Designing a minibinder against NodS

A tryptophan sits at the end of a strand in this site on Nodulation protein S (NodS) from Streptomyces, with helices on either side. Every structure and binding outcome here is computed from a model, not measured.

Target: MYRDVPDPWHLAERWYERRKYDLTMASLPRDRYRRAFEPACSVGELTVRLAERCDRVVACDRVESAVATARRRTSILPHVDVCHLTVPGQWPLGSFDLVVLSELLYYFDAPTLQRLLGHAVGALEPGGTLVTVHWNHPVPDHRGTGSTLARSSVPCRG

Starting binder: MSEEQKQIVDETFKALNLKLRVELVDGKLVIYPDDDDDDDDDDDEYELINVIIINDGDLLILIFRFKR

The predicted pose of the binder on its target:
Amino acid sequence: MYRDVPDPWHLAERWYERRKYDLTMASLPRDRYRRAFEPACSVGELTVRLAERCDRVVACDRVESAVATARRRTSILPHVDVCHLTVPGQWPLGSFDLVVLSELLYYFDAPTLQRLLGHAVGALEPGGTLVTVHWNHPVPDHRGTGSTLARSSVPCRG
Amino acid sequence: MSEEQKQIVDETFKALNLKLRVELVDGKLVIYPDDDDDDDDDDDEYELINVIIINDGDLLILIFRFKR
């Protein structure tokens, strides 16, 4: 429903999100990557940007409605796979030369954060890149990661 | 940025065994080299090639490259 989607009355929030995604992409030191992993992809806004510079993208989110939206957004991109999956307890197979952890880390206590980072580094190819993005947006009483809806864990098909 | 975010960045540096520290200045994270204490050339971080830090006040992006 429309209540679960940002509306046009939040243009300032749209600008901050777009700026965040554009700076993330600009920060990447290589022109192109073989295979990127983006957990907590939300509705797929960074995912579609990653797709422009990656041969393959694996994205996931624990929120079923976000996954559905991200799948629709990426439906014409055959090299993007969006999974209903909860990190770090669930992790996709294979290796990556790019892992992007955008506004995700504050959900975890210290032991779980160490597990997540261990999985992320362990999944990297030699010379691979891990990116973490930290953004503090003033959202009243709600500490969303750029997407305000959370919950659900369904294994990824990939 | 909050004290919670500062702690997350501290824990990330710790988990990756990096010689970096973070402070909360005017509600924003600022990252410094951790060289105030007797820093020696005896490092055990041969897995990491470099770290790139992009900090524009409200956005902090950390880029870690690993050697293996």

In the 68-residue starting design, strand 4 pairs with the target strand leading to that tryptophan, W135, while helix 1 rests against target L105, Q114 and L117. Each round edits the working design, the best binder so far, and is compared with it.

1. What does V9M/K67Q do? Result: The variant is a poorer predicted binder and is dropped. In helix 1, M9 lies against target H134 as valine did, and loop residue 67 still only grazes target P126 and G127. These unchanged contacts leave the decline unexplained.

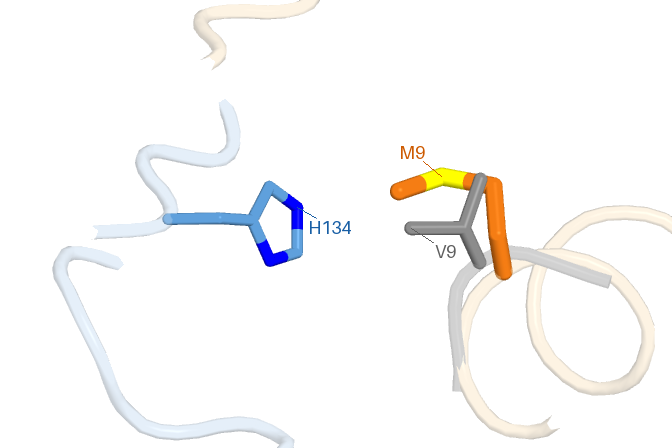
V9M beside target H134, with the old side chain gray, the new one orange and target residues blue, as in all close-ups. Only one of the repeated predictions is pictured each time, with dashes for its possible hydrogen bonds; the discussion ignores those that don't recur across predictions.

2. How does V9L/G27P/I61E/F66W fare? Result: Predicted affinity is far lower, with no reliable pose. On strand 4, I61 had covered target L23, S27 and V133, and F66 had met V121, L124 and L130. A charge on the first patch or a bulkier ring on the second could be costly, but neither is tested alone.

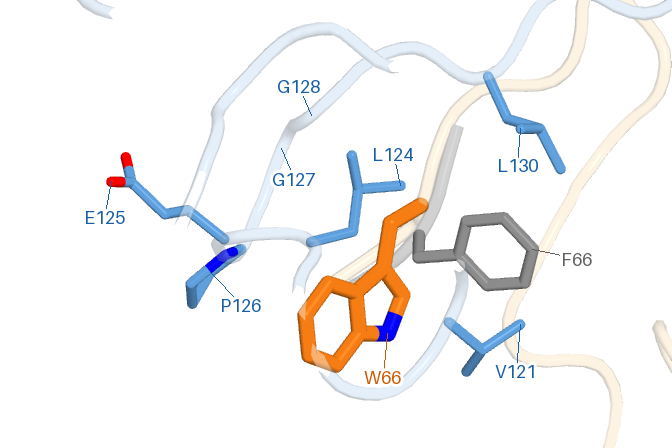
F66W with target V121, L124, G128 and L130.

3. What follows from M1L/D58P? Result: Predicted binding is about the same, so the working design stays. L1 gives up methionine's contacts with target W135 and N136. Just before strand 4, P58 gains a backbone hydrogen bond to target Y16. Gain and loss may cancel.

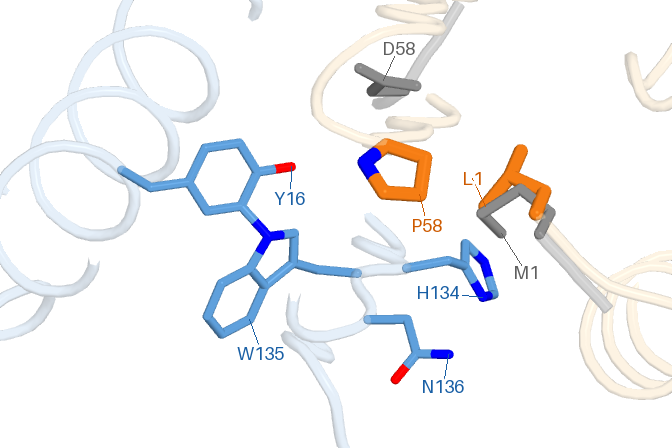
D58P and M1L with target Y16, H134, W135 and N136.

4. What is the effect of L16T/L62Y? Result: The pair is computed to be highly unfavorable, and no dependable pose emerges. Helix residue L16 had only brushed target V121, whereas L62 paired with T132 and rested on H134. Tyrosine may crowd the strand pairing, or threonine may weaken the binder's own core.

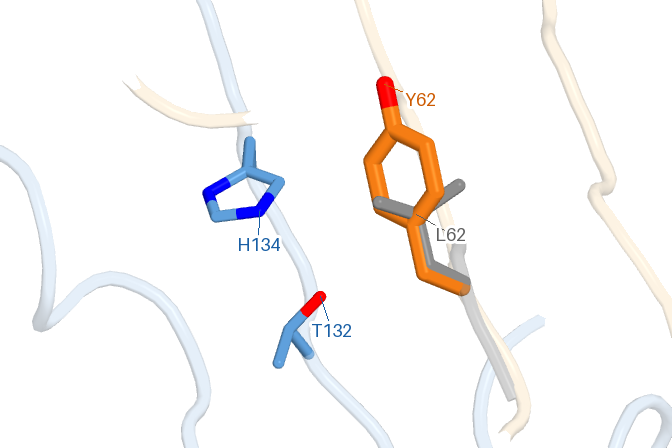
L62Y with target T132 and H134.

5. How does I8T/D58P compare? Result: It is predicted to improve binding and becomes the working design. In helix 1, T8 keeps isoleucine's contacts with target L105 and Y106. P58 again bonds to target Y16 and now leans on N136, while binder S2 and Y46 gain hydrogen bonds to N136 and V121. Proline may steady the approach to strand 4, but it brought no net gain alongside M1L, so the credit belongs to the pair.

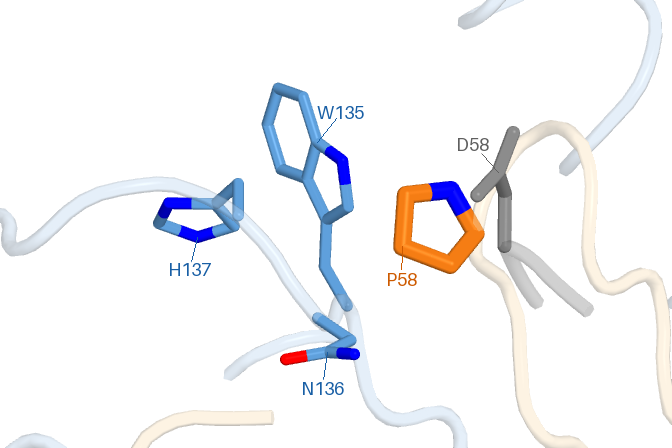
D58P with target W135, N136 and H137.

6. What happens with L62Y/R65L? Result: Predicted affinity falls sharply. The pose shifts: Y62 abandons the backbone bond to target T132 and reaches toward K20, L23 and T24. L65 moves from target G127 to pair with L130, previously the partner of binder F64. Strand 4 appears to have slipped out of register, meaning its residues face different partners.

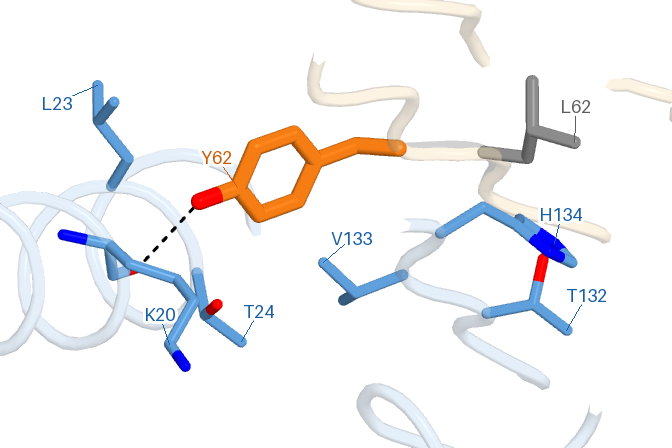
L62Y with target K20, L23, T24, T132 and H134.

7. What does D44R/Y46W change? Result: This is a poorer predicted binder. Loop residue 44 has no lasting target contact in either form. W46 spreads over target V121, L124 and L130 but loses tyrosine's hydrogen bond to the V121 backbone. Wider nonpolar contact does not guarantee a gain.

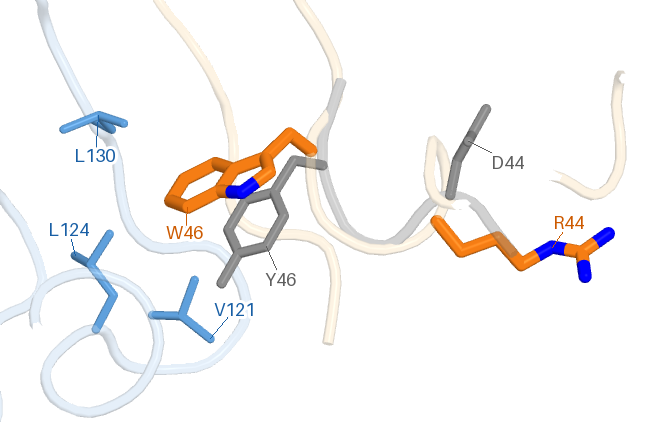
Y46W and D44R with target V121, L124 and L130.

8. How does E11N/Y46F/I63M/R65V perform? Result: It is predicted to impair binding severely. N11 loses glutamate's hydrogen bonds to target Q114, and F46 lacks the hydroxyl that reached V121. Strand 4 slides, carrying M63 from target S27, P29 and V131 to K20, L23 and V133, and V65 onto V131. The changed register is a plausible cause.

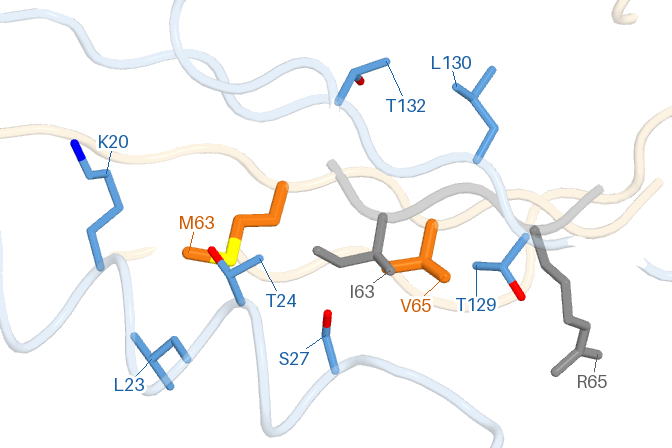
I63M and R65V with target L23, S27 and T129, the old binder laid onto the new pose.

9. What comes of F66H/R68F? Result: Predicted affinity is essentially unchanged, and neither edit is kept. H66 retains the backbone bonds to target G127 and G128 and adds hydrogen bonds to the L124 and E125 backbone. Terminal F68, like arginine, hardly meets the target. This loop edge seems to accept a polar ring.

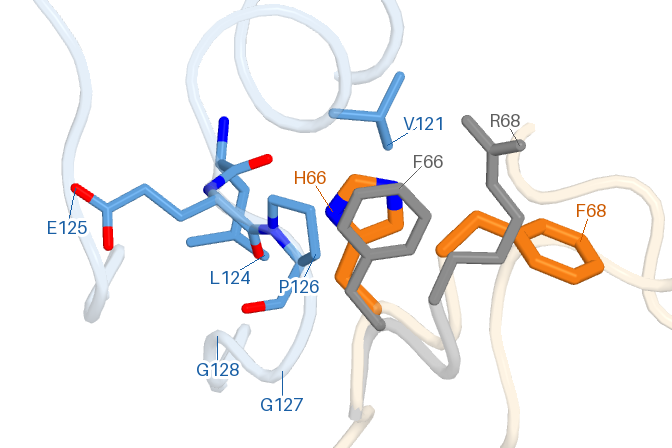
F66H and R68F with target residues L124 to G128.

10. What does E11K/F66M do? Result: The combination is computed to be unfavorable. K11 trades hydrogen bonds with target Q114 for one to the F108 backbone, and binder T12 and A15 leave L117. M66 keeps the strand pairing but moves from target E125 and P126 toward V121. Either the charge reversal or the lost ring could be responsible.

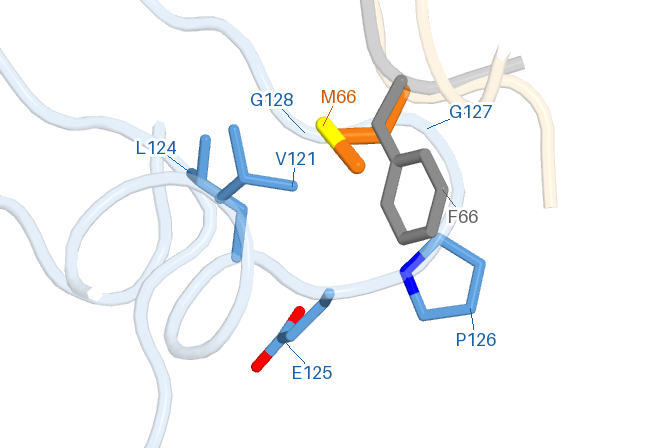
F66M with target V121 and L124 to G128.

11. How does P58G/L60A/R65Y/F66I fare? Result: It is a much poorer predicted binder. G58 keeps the bond to target Y16 but leaves N136. A60 loses its pairing with target H134, I66 loses the bonds to G127 and G128, and Y65 pairs with L130. The strand has slipped again, perhaps because smaller side chains at 58 and 60 anchor it less firmly.

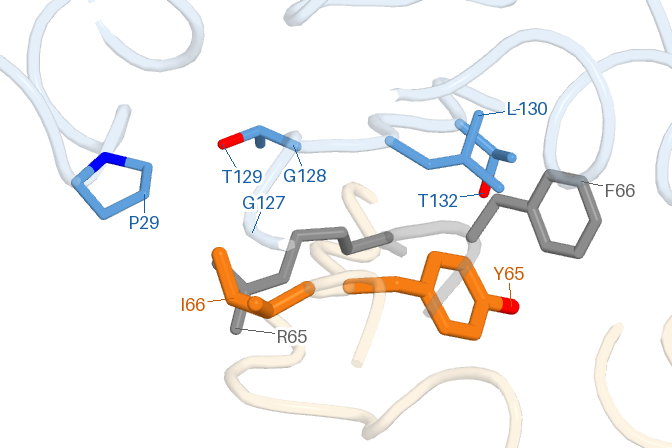
F66I and R65Y with target G127 to L130, the old binder laid onto the new pose.

12. What is the effect of L60N/L62T? Result: Predicted binding is far weaker, and the model finds no convincing pose. Both leucines had rested on target H134, their backbones pairing with H134 and T132. Small polar replacements probably strip nonpolar support from this face of strand 4.

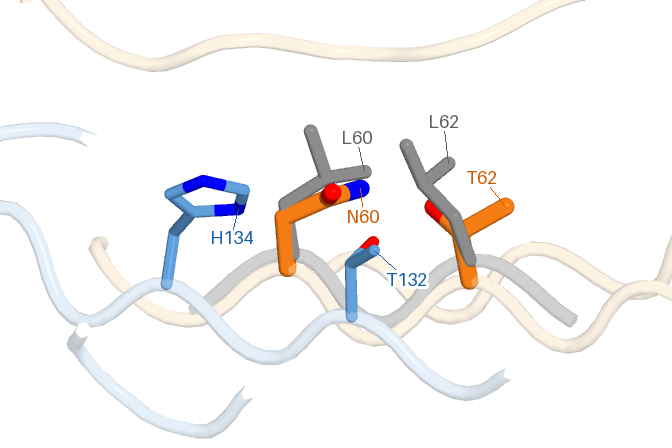
L62T and L60N with target T132 and H134.

13. What follows from Q7M/K14H/I61V/R68Q? Result: The set is computed to be strongly unfavorable. M7 gains contact with target A110, while residues 14 and 68 remain peripheral. V61, a carbon shorter than isoleucine, keeps target V133 but no longer reaches L23. That gap may matter, though the contacts hardly explain so large a drop.

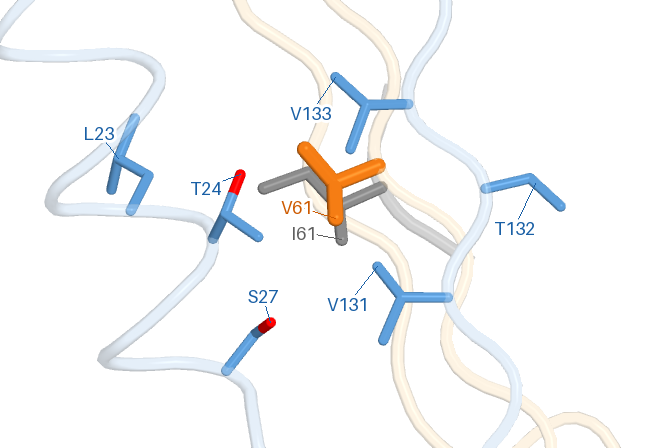
I61V with target L23, S27 and V133.

14. How does Q5D/T12S/K14Q/A15Y compare? Result: Predicted affinity is much lower, and the pose is uncertain. All these edits fall in helix 1, where Q5 had bonded to the target W135 backbone and T12 and A15 had touched L117. A tyrosine may not fit where alanine sat, though no edit is isolated.

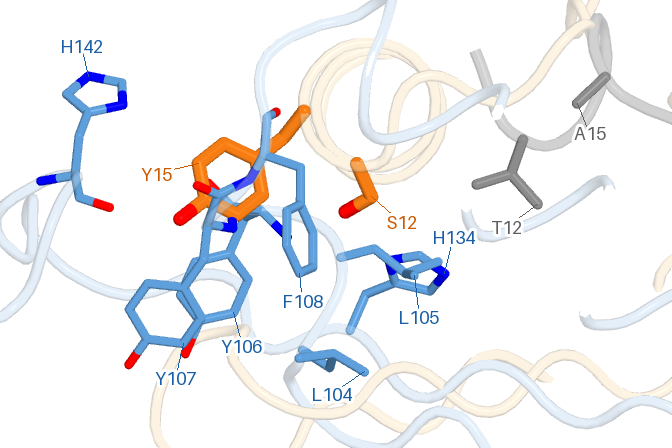
A15Y and T12S with target L105, Y106 and H134, the variant laid onto the earlier design's pose.

15. What happens with E4L/Y46F/P58A/F64L? Result: Predicted binding holds about level, and the working design stays. L4 gains target Y106, F46 swaps its hydrogen bond for broader contact around V121, and A58 pairs with N136 instead of bonding to Y16. L64 holds target L130 as phenylalanine did. The salt bridge from binder D56 to target R19 disappears, so gains may offset losses.

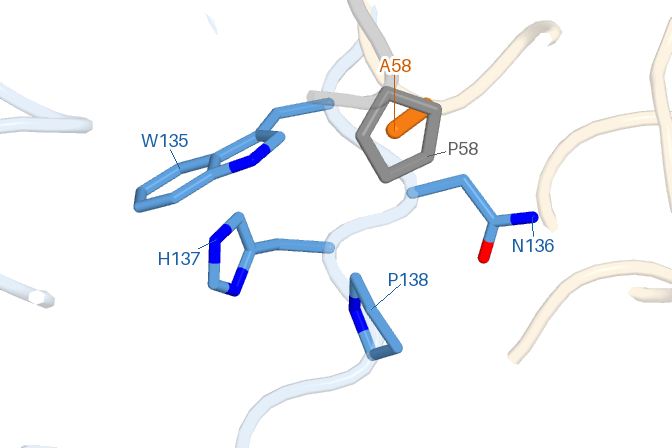
P58A with target residues W135 to P138.

16. What does Q5M/L62P change? Result: The pair is predicted to impair binding greatly and yields no trustworthy pose. Proline lacks the amide hydrogen used in strand pairing, so it probably disrupts the link to target T132. Methionine also cannot reproduce glutamine's hydrogen bond to target W135.

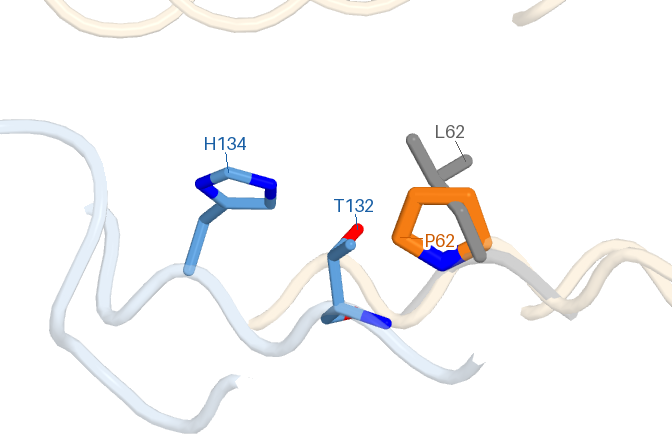
L62P with target T132 and H134.

17. How does T12I/K28Q/D41N/L59Y perform? Result: It is a better predicted binder, and all four edits enter the working design. L59 had touched target K20 and L23; Y59 also reaches Y16, R19 and W135 and hydrogen-bonds to the Y16 backbone. The pose shifts, with I12 moving from target L117 to L105 and binder T8 onto H134. Residues 28 and 41 stay off the interface. Tyrosine's broad ring and hydroxyl plausibly suit this partly polar pocket, though its share of the gain is unknown.

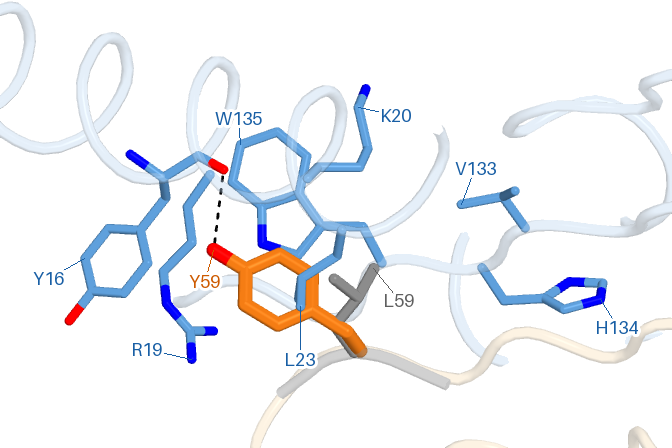
L59Y with target Y16, R19, K20, L23 and W135.

18. What comes of K19R/F64M? Result: Predicted affinity barely moves, and the edits are left behind. Binder residue 19 stays clear of the target. M64 preserves both the backbone bond and the side-chain contact with target L130, suggesting that an aromatic ring is optional here.

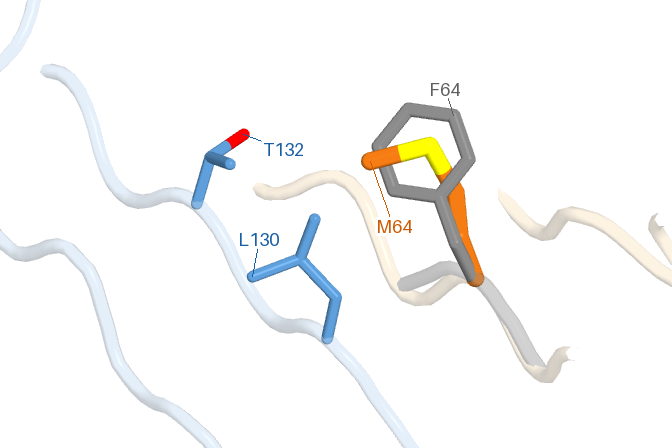
F64M with target L130 and T132.

19. What does E11M/Y59Q/L62F/I63M do? Result: The variant is computed to be very unfavorable. Of tyrosine's partners, Q59 keeps only target W135. In a shifted pose, M11 meets target A110 and L113, F62 still pairs with T132, and M63 trades P29 for L28. The emptied pocket around binder position 59 is a likely contributor.

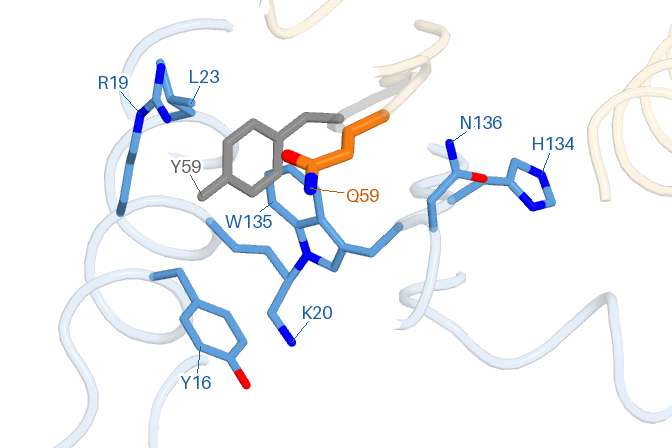
Y59Q with target Y16, R19, K20, L23 and W135.

The best design comes from round 17 and carries I8T/T12I/K28Q/D41N/D58P/L59Y. It is a far better predicted binder than the start, with a confidently modeled interface.

Final binder: MSEEQKQTVDEIFKALNLKLRVELVDGQLVIYPDDDDDDDNDDDEYELINVIIINDGPYLILIFRFKR

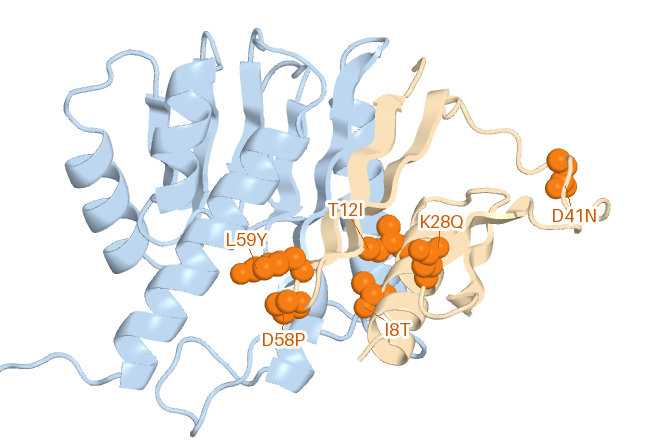
The whole final complex, with the target pale blue, the binder pale orange and side chains that differ from the start as orange spheres.

The predictions favor a binder strand held in register, with the backbones of 58, 60, 62, 64 and 66 bonded to target N136, H134, T132, L130 and G127/G128. They favor leucine at 60 and 62, isoleucine at 61 against target L23 and V133, and isoleucine at 63 against S27, P29 and V131. Tyrosine at 59 fills the pocket beside target W135, with P58 leading into it and D56 forming a salt bridge to target R19. Position 64 accepts phenylalanine, leucine or methionine, and 66 appears to accept phenylalanine or histidine.

On the flank, the favored helix places T8 on target H134, I12 on L105, a small A15 against L113 and Q114, and L16 on L117, while binder Y46 covers target V121.

The predictions argue against polar replacements at 60 to 62, proline or aromatic rings at 62, and a shorter side chain at 61. Every variant that replaces R65 shifts the pose and has much lower predicted affinity, even though this arginine ends up near the like-charged target R30. Because the edits always come in groups, these preferences remain inferences.